# Side-chain replacements in a nanobody against a Stentor autophagy-related protein

The target, an autophagy-related protein from Stentor coeruleus (possibly one domain of it): MWKFKEDHTLDERKKEVGKIARFWPDKIPMVLEKFKNSRLDNIPKAKLLCPRTYSFFQFISCLRTKLKLDSKQALYVFANEKQLVTGDKSILELYEECKDEDGFLYLKYCEHETLGCNYNLSSE

The starting binder, a nanobody of 116 residues: QVQLVESGGGLVQPGGRLRLSCAASGFIFSLQVMQWYRQSPGTERELVAAISADGGITDYGDSVKGRFTISRDNAKTTVYLEMNSLKPEDTATYYCSAYSWIFEYWGRGTQVTVSS

This is the structural model for those sequences.
Amino acid sequence: MWKFKEDHTLDERKKEVGKIARFWPDKIPMVLEKFKNSRLDNIPKAKLLCPRTYSFFQFISCLRTKLKLDSKQALYVFANEKQLVTGDKSILELYEECKDEDGFLYLKYCEHETLGCNYNLSSE
Amino acid sequence: QVQLVESGGGLVQPGGRLRLSCAASGFIFSLQVMQWYRQSPGTERELVAAISADGGITDYGDSVKGRFTISRDNAKTTVYLEMNSLKPEDTATYYCSAYSWIFEYWGRGTQVTVSS
């Protein structure tokens, strides 16, 4: 579930991606939201543009700075709420593999490596 | 260090004209999309105009289409906003902006007041 998709229709999101492609052809359009259960800070601006040439490591480094995280604090990023992203993948590779039908790359972040930032996934 | 310095604001009568300038330094200007925003007290900042890095593509807010023109001079590292047919509702502080993927850069703004 994405707040950005709740706030904008599919047509509006596609139109925005088209505008981004025209004005920032060197950038990857993405939506970055926090998992609901995460204690990390929210980023006020969910819509981000990342240089096509960035590695995921470079992206994470910038994100840690934005969130004011020090080296002791964990940060994990998931594509489409499903796939933990590893640091050796380029942003362009991630985009081609995981972009939404609207053309945005949807990412979620949290401080836990478990899917959905859920501490008790194995509880039964 | 990035600097964006707006100028050209002032007091003008309805129907009047103004030209705003934004001198930029501290980044590779010819590679950046440049934007103008405006804000009145108690409101959110509103996009006025945007121009692509090479100047080939422009976009405008609905309320200013046909009246305002954005342009740039990459040799002078300056972006311009030509404002025509000014209305009282155009009264605002106008900000020049450059977008750097996760960070935004803003000038201090220049005041435009449209009043008889």

Residues are numbered sequentially along each chain, without an antibody numbering scheme. The site on the target included helical residues such as K19, R22, F23, F59, C62 and K66, a strand running from K47 to P51, and loop residues such as W24, I43 and Y54. It thus offered hydrophobic side chains among several positive charges.

Nothing was measured in a laboratory: all structures and outcomes were computed. Each trial modified the working design, the best so far, and only improvements were carried forward. The starting nanobody had no reliably modelled position on the target.

## Trial 1: I51K and Y99V

I51K in CDR2, combined with Y99V in CDR3, gave a poorer predicted binder. One replacement added a positive charge and the other removed an aromatic ring. Neither design docked convincingly, so contacts could not explain the decline.

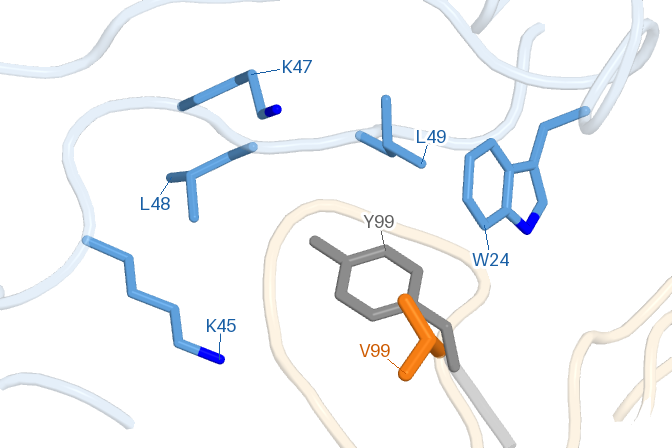
Binder replacement Y99V near target W24, L48 and L49, with the old side chain gray, the new one orange and target residues blue. Throughout, dashed lines are the polar contacts of just the one model drawn; the text follows the consensus of the predictions, so the two can differ.

## Trial 2: Y99V and I102Q

When Y99V was paired with I102Q, also in CDR3, the predicted effect was negative. Both reduced the loop's hydrophobic surface, although no dependable complex showed whether that mattered.

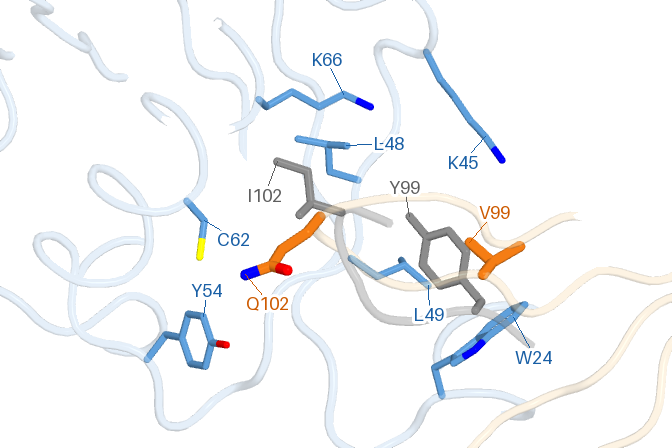
Binder replacements I102Q and Y99V with target W24, L48, L49 and C62.

## Trial 3: I51W and I57Q

The CDR2 replacements I51W and I57Q left predicted binding about unchanged. A large ring and a polar amide took the place of two isoleucines, but the nanobody's placement remained uncertain. The starting sequence stayed the working design.

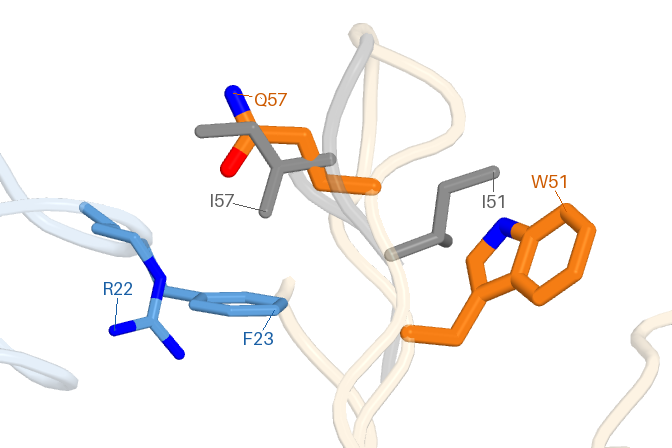
Binder replacements I57Q and I51W with target R22 and F23.

## Trial 4: T58P and Y99D

T58P in CDR2 and Y99D in CDR3 made a poorer predicted binder. Proline restricts the backbone, and aspartate puts a charge where a ring had been. Again there were no trustworthy contacts to compare. Every variant lacking the binder's Y99 had declined, though each carried a second replacement.

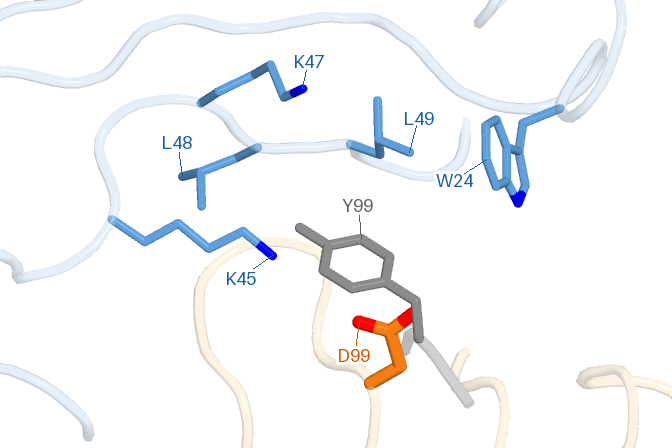
Binder replacement Y99D with target W24, K47, L48 and L49.

## Trial 5: V33P and I57L

With V33P in CDR1 and I57L in CDR2, the nanobody was a far better predicted binder. A well-defined complex appeared, in which the binder's P33 lay against target F23 and W24, and its L57 against target R22 and F23.

Proline's compact, nonpolar ring stacks well on aromatic faces, and it may also have steadied CDR1. Leucine offered a hydrophobic surface to the phenyl ring and to the arginine's carbon chain. The trial did not separate their contributions, and both entered the working design.

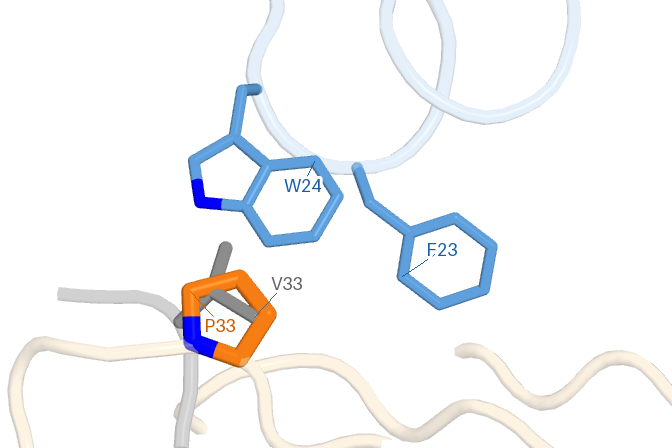
Binder replacement V33P with target F23 and W24.

## Trial 6: F103L and E104S

The predicted effect of F103L and E104S, both in CDR3, was strongly negative. The binder's F103 had rested against target L48 and K66, while E104 only grazed target K47. The variant no longer docked reliably. Losing the broad ring seemed the likelier cause, although removing an acid beside a lysine could have contributed.

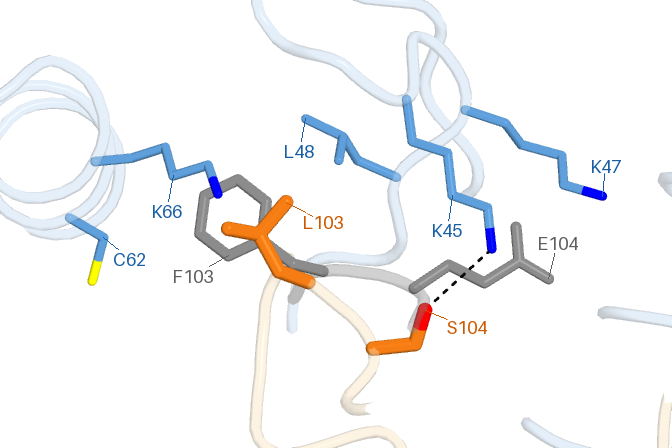
Binder replacements F103L and E104S with target K47, L48, C62 and K66.

## Trial 7: A50G and I102E

A50G in CDR2 and I102E in CDR3 produced a much poorer predicted binder. The binder's A50 had touched target F23. Its I102 had formed a backbone-to-backbone hydrogen bond with target L49 and nestled among L49, C50, F59 and C62.

The variant had no settled orientation. Glutamate would probably pay a heavy price for shedding water in such nonpolar surroundings, and glycine removed the methyl group that had met the target's ring.

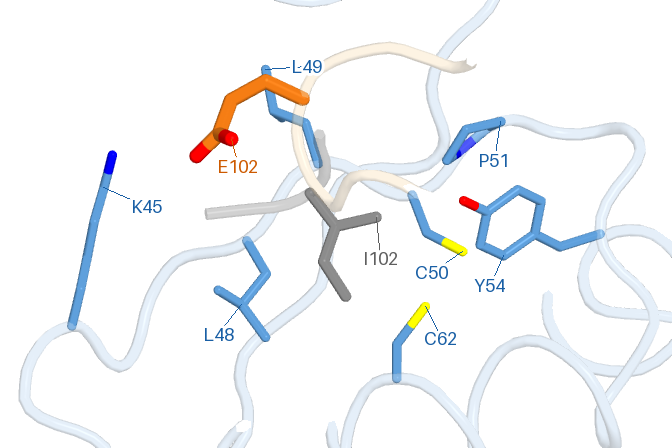
Binder replacement I102E with target L48, L49, C50 and C62.

## Trial 8: A50W and L57F

For the CDR2 pair A50W and L57F, the predicted effect was large and negative. Both original side chains had contacted target F23, with L57 also reaching target R22, and the model could not place the variant with confidence. Aromatic rings often pair well, but these may have crowded a surface already filled by smaller groups.

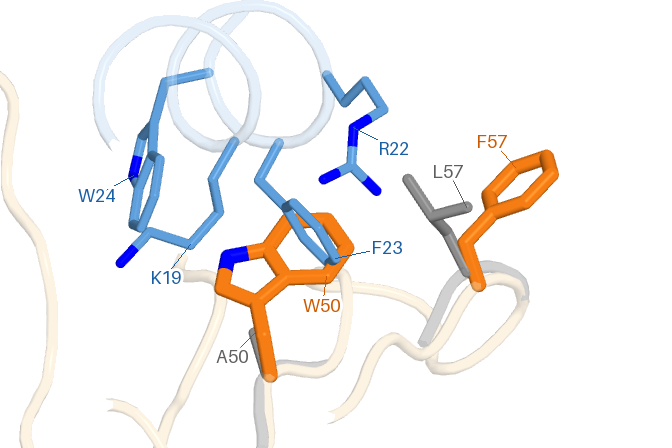
Binder replacements A50W and L57F, laid onto the earlier design's pose, with target K19, R22, F23 and W24.

## Trial 9: S52T and L57K

S52T and L57K, both in CDR2, yielded a poorer predicted binder. The complex survived, and the binder's T52 met target F23 as serine had. K57, however, only brushed target R22 and F23, where leucine had fitted closely. This looser fit, with a positive charge brought near arginine, plausibly accounted for the decline.

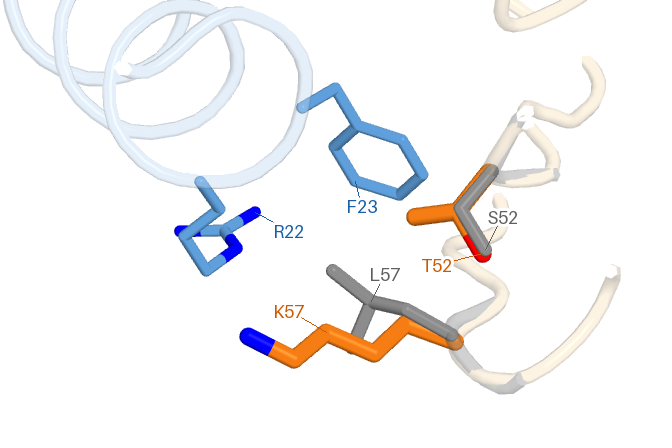
Binder replacements L57K and S52T with target R22 and F23.

## Trial 10: I102F and F103W

Enlarging two CDR3 residues through I102F and F103W had an essentially neutral predicted effect. The binder's F102 kept the backbone hydrogen bond to target L49 and the contacts with C50, F59 and C62. Its packing shifted from target L49 to L48, P51 and Y54. The binder's W103 retained target L48 and K66 and also reached I43.

This region evidently had room for larger rings, but the wider contact brought no clear gain. Neither replacement was kept.

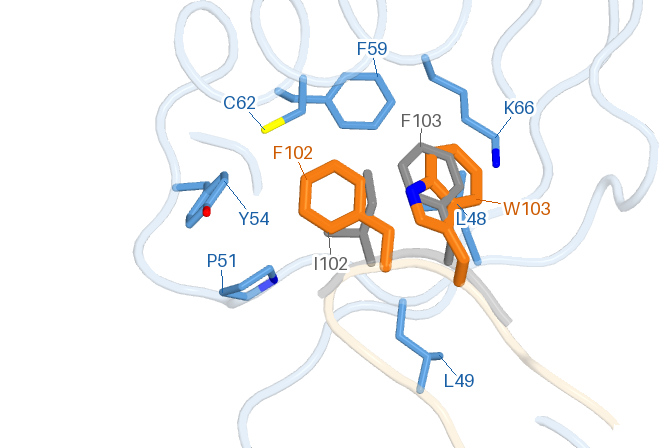
Binder replacements I102F and F103W with target L48, L49, Y54, F59 and K66.

## Trial 11: D59S and F103Y

The variant carrying D59S in CDR2 and F103Y in CDR3 was a far poorer predicted binder. The binder's D59 had made a salt bridge with target R22 and lain against F23, and serine could not supply that charge. Tyrosine added a hydroxyl to the ring that had met target L48 and K66. Either change might explain why a reliable complex was lost.

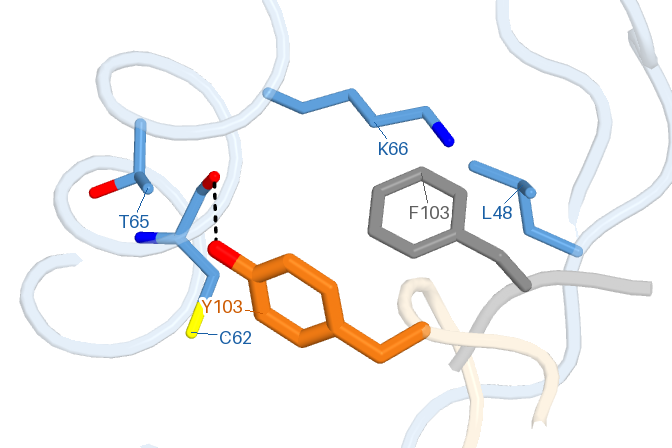
Binder replacement F103Y with target L48, C62, T65 and K66.

## Trial 12: I51P and Y105H

I51P in CDR2 and Y105H in CDR3 had a strongly negative predicted effect. The binder's I51 had scarcely reached target F23, and Y105 had no consistent partner, so direct contacts did not explain the loss of a defined complex. Proline may have distorted the backbone between the binder's A50 and S52, both of which contacted that ring.

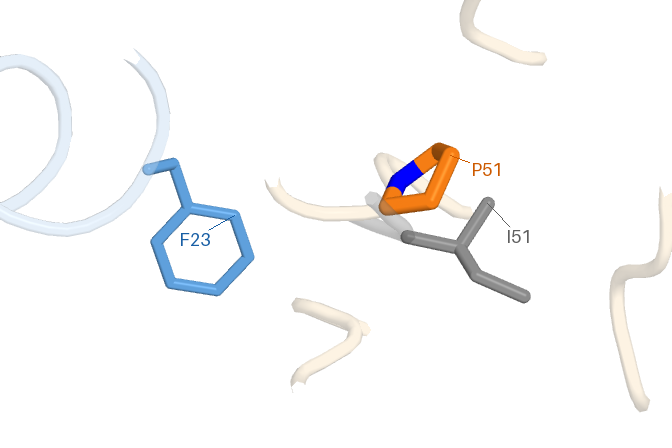
Binder replacement I51P with target F23.

## Trial 13: S52A and E104D

S52A in CDR2 and E104D in CDR3 left the nanobody a much poorer predicted binder. The binder's S52 had lain against target F23, and E104 had been at the fringe of target K47. The docking became uncertain, which the contacts did little to explain. The hydroxyl at binder position 52, preserved earlier by threonine, may have helped shape the loop.

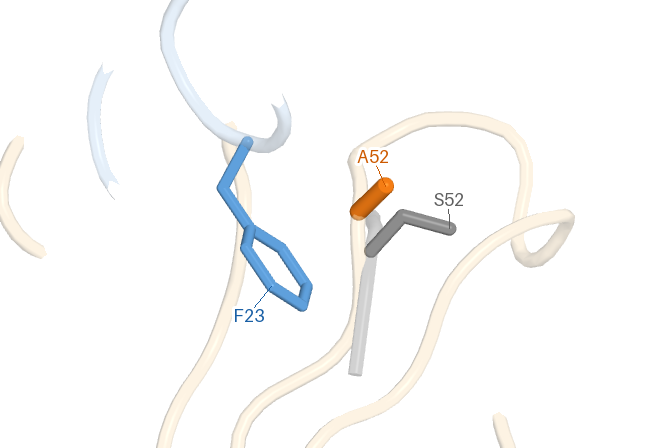
Binder replacement S52A with target F23.

## Trial 14: L57W and F103R

Introducing L57W in CDR2 and F103R in CDR3 gave a far poorer predicted binder. No dependable arrangement remained. Tryptophan may have been too bulky for leucine's place beside target R22 and F23. Arginine exchanged the binder's phenyl ring for a positive charge, probably ill suited to hydrophobic L48 and positive K66 on the target.

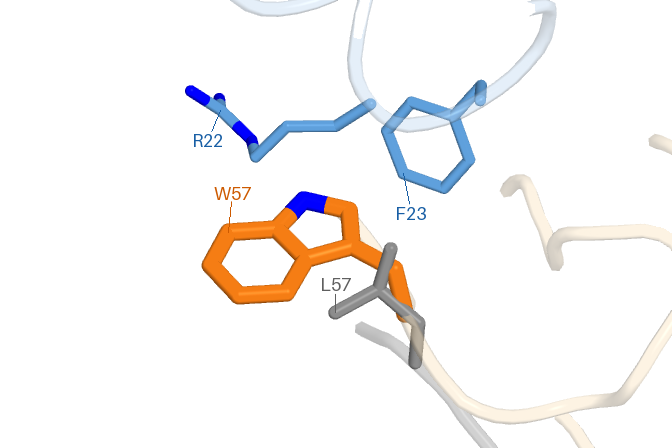
Binder replacement L57W with target R22 and F23.

## Trial 15: P33R and F103Y

The predicted effect was sharply negative when P33R in CDR1 accompanied F103Y in CDR3. The binder's compact contact with target F23 and W24 was not recovered, since the variant lacked a credible docking. A long, charged arginine seemed a poor substitute for proline there. However, F103Y had also figured in an earlier large decline and could have been responsible.

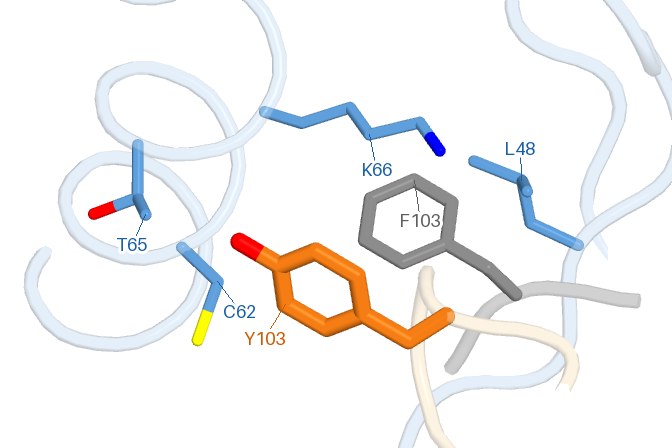
Binder replacement F103Y with target L48, C62, T65 and K66.

## Trial 16: A50F and I102L

A50F in CDR2 together with I102L in CDR3 made a much poorer predicted binder. The variant could not be positioned reliably. Leucine preserved the hydrophobic character of the binder's I102 near target L49, C50, F59 and C62, where even phenylalanine had been accommodated. Suspicion therefore fell more on replacing the small alanine against target F23 with a ring.

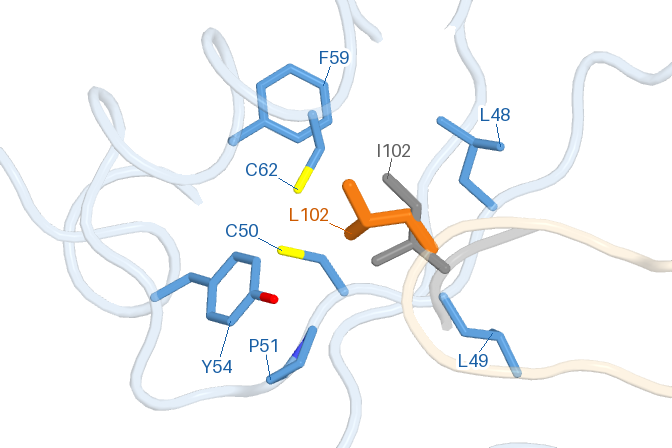
Binder replacement I102L with target L49, C50, F59 and C62.

## Trial 17: A50F and W101I

Pairing A50F with W101I in CDR3 had a large negative predicted effect. The binder's W101 had leaned on target C62, and its A50 on target F23, but the variant had no well-supported placement. Every variant with a ring at binder position 50 had now fallen steeply, consistent with crowding, though W101I could not be cleared.

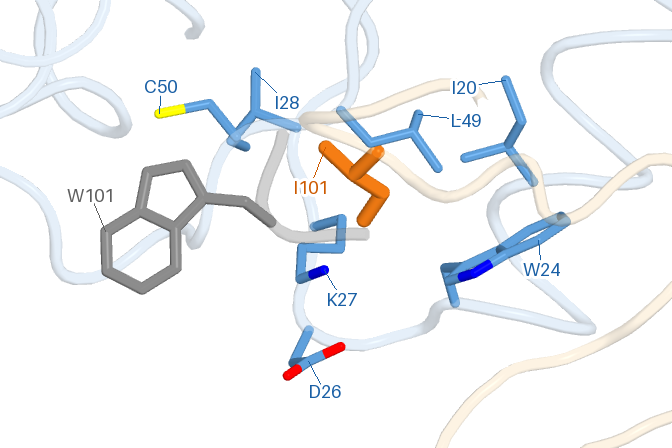
Binder replacement W101I, laid onto the earlier design's pose, with target W24, K27, L49 and C50.

## Trial 18: L57I and W101E

L57I in CDR2 and W101E in CDR3 gave a better predicted binder. Restored to the starting isoleucine, binder position 57 kept its contact with target F23 but no longer packed against R22. E101 lightly touched target K27, L49 and C62, where tryptophan had pressed on C62. Meanwhile, the binder's F103 gained a contact with target I43.

Glutamate may have suited the nearby positive K27, although no salt bridge was seen, or its smaller size may have let CDR3 settle differently. Neither replacement was isolated, and both joined the working design.

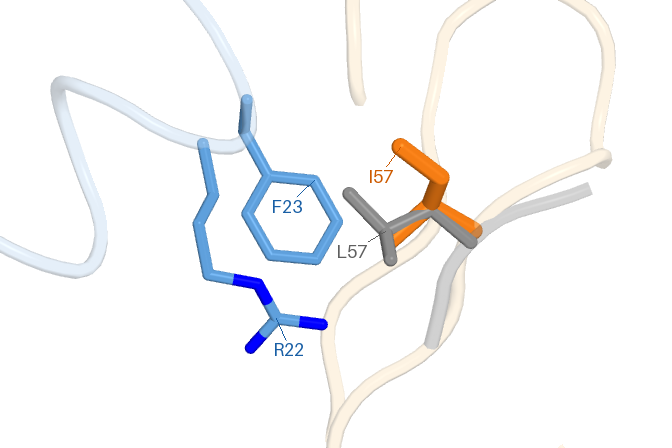
Binder replacement L57I with target R22 and F23.

## Trial 19: E101F and F103I

The CDR3 replacements E101F and F103I resulted in a far poorer predicted binder. The binder's F103 had fitted among target I43, L48, C62, L63 and K66, whereas I103 retained only K66. F101 merely skimmed target K27, L49 and Y54, and the binder's Y99 lost its packing against target L48.

The binder's Y105 gained a hydrogen bond to target K66, and its E44 moved away from the like-charged target D7. These changes apparently could not offset the lost hydrophobic fit.

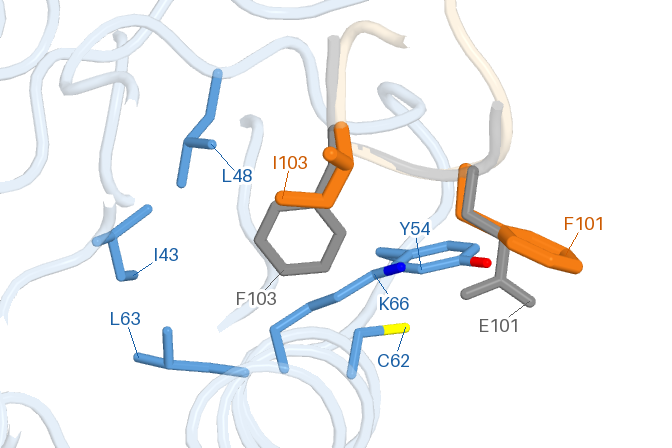
Binder replacements F103I and E101F with target I43, L48, Y54, L63 and K66.

## The resulting design

The best design came from trial 18. It differed from the start only by V33P and W101E, yet was a far better predicted binder, with a confidently modelled interface.

Its sequence: QVQLVESGGGLVQPGGRLRLSCAASGFIFSLQPMQWYRQSPGTERELVAAISADGGITDYGDSVKGRFTISRDNAKTTVYLEMNSLKPEDTATYYCSAYSEIFEYWGRGTQVTVSS

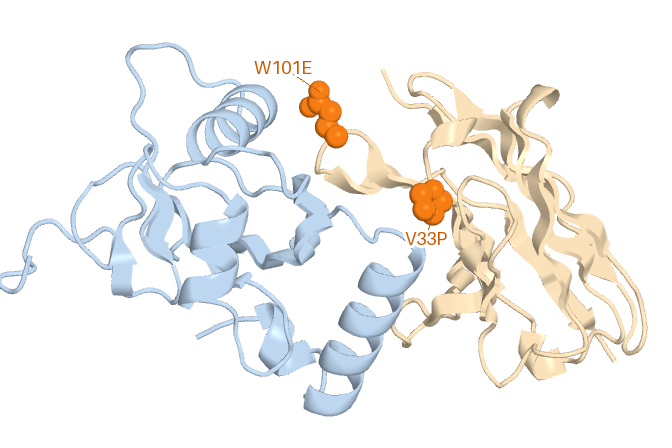
The whole final complex, with the target pale blue, the binder pale orange and side chains that differ from the start as orange spheres.

## What the target favored

The predictions favored close coverage of two hydrophobic regions, though paired replacements left each individual preference an inference. Around target F23 and W24, they favored compact binder residues: proline at 33, alanine at 50, serine at 52 and a branched aliphatic side chain at 57. Polar contacts bordered this patch, with binder D59 forming a salt bridge to target R22, and Q35 and Y37 hydrogen bonding to target K19.

Along the target's strand, the predictions favored a hydrophobic residue at binder position 102, its backbone bonded to target L49, and a largely nonpolar ring at 103. Isoleucine followed by phenylalanine served about as well as phenylalanine followed by tryptophan. Binder Y99 spanned target W24, L48 and L49, and framework W106 rested against target K45. Position 101 lay at the margin and accepted glutamate. Like charges remained between binder E44 and target D7, and between binder R45 and target K45, and neither binder residue was varied.

The predictions argued against rings at binder positions 50 and 57, lysine at 57, proline at 51, charge at 102 or 103, and leucine, isoleucine or tyrosine in place of F103. They favored fit over bulk, since broader contact alone did not improve predicted binding.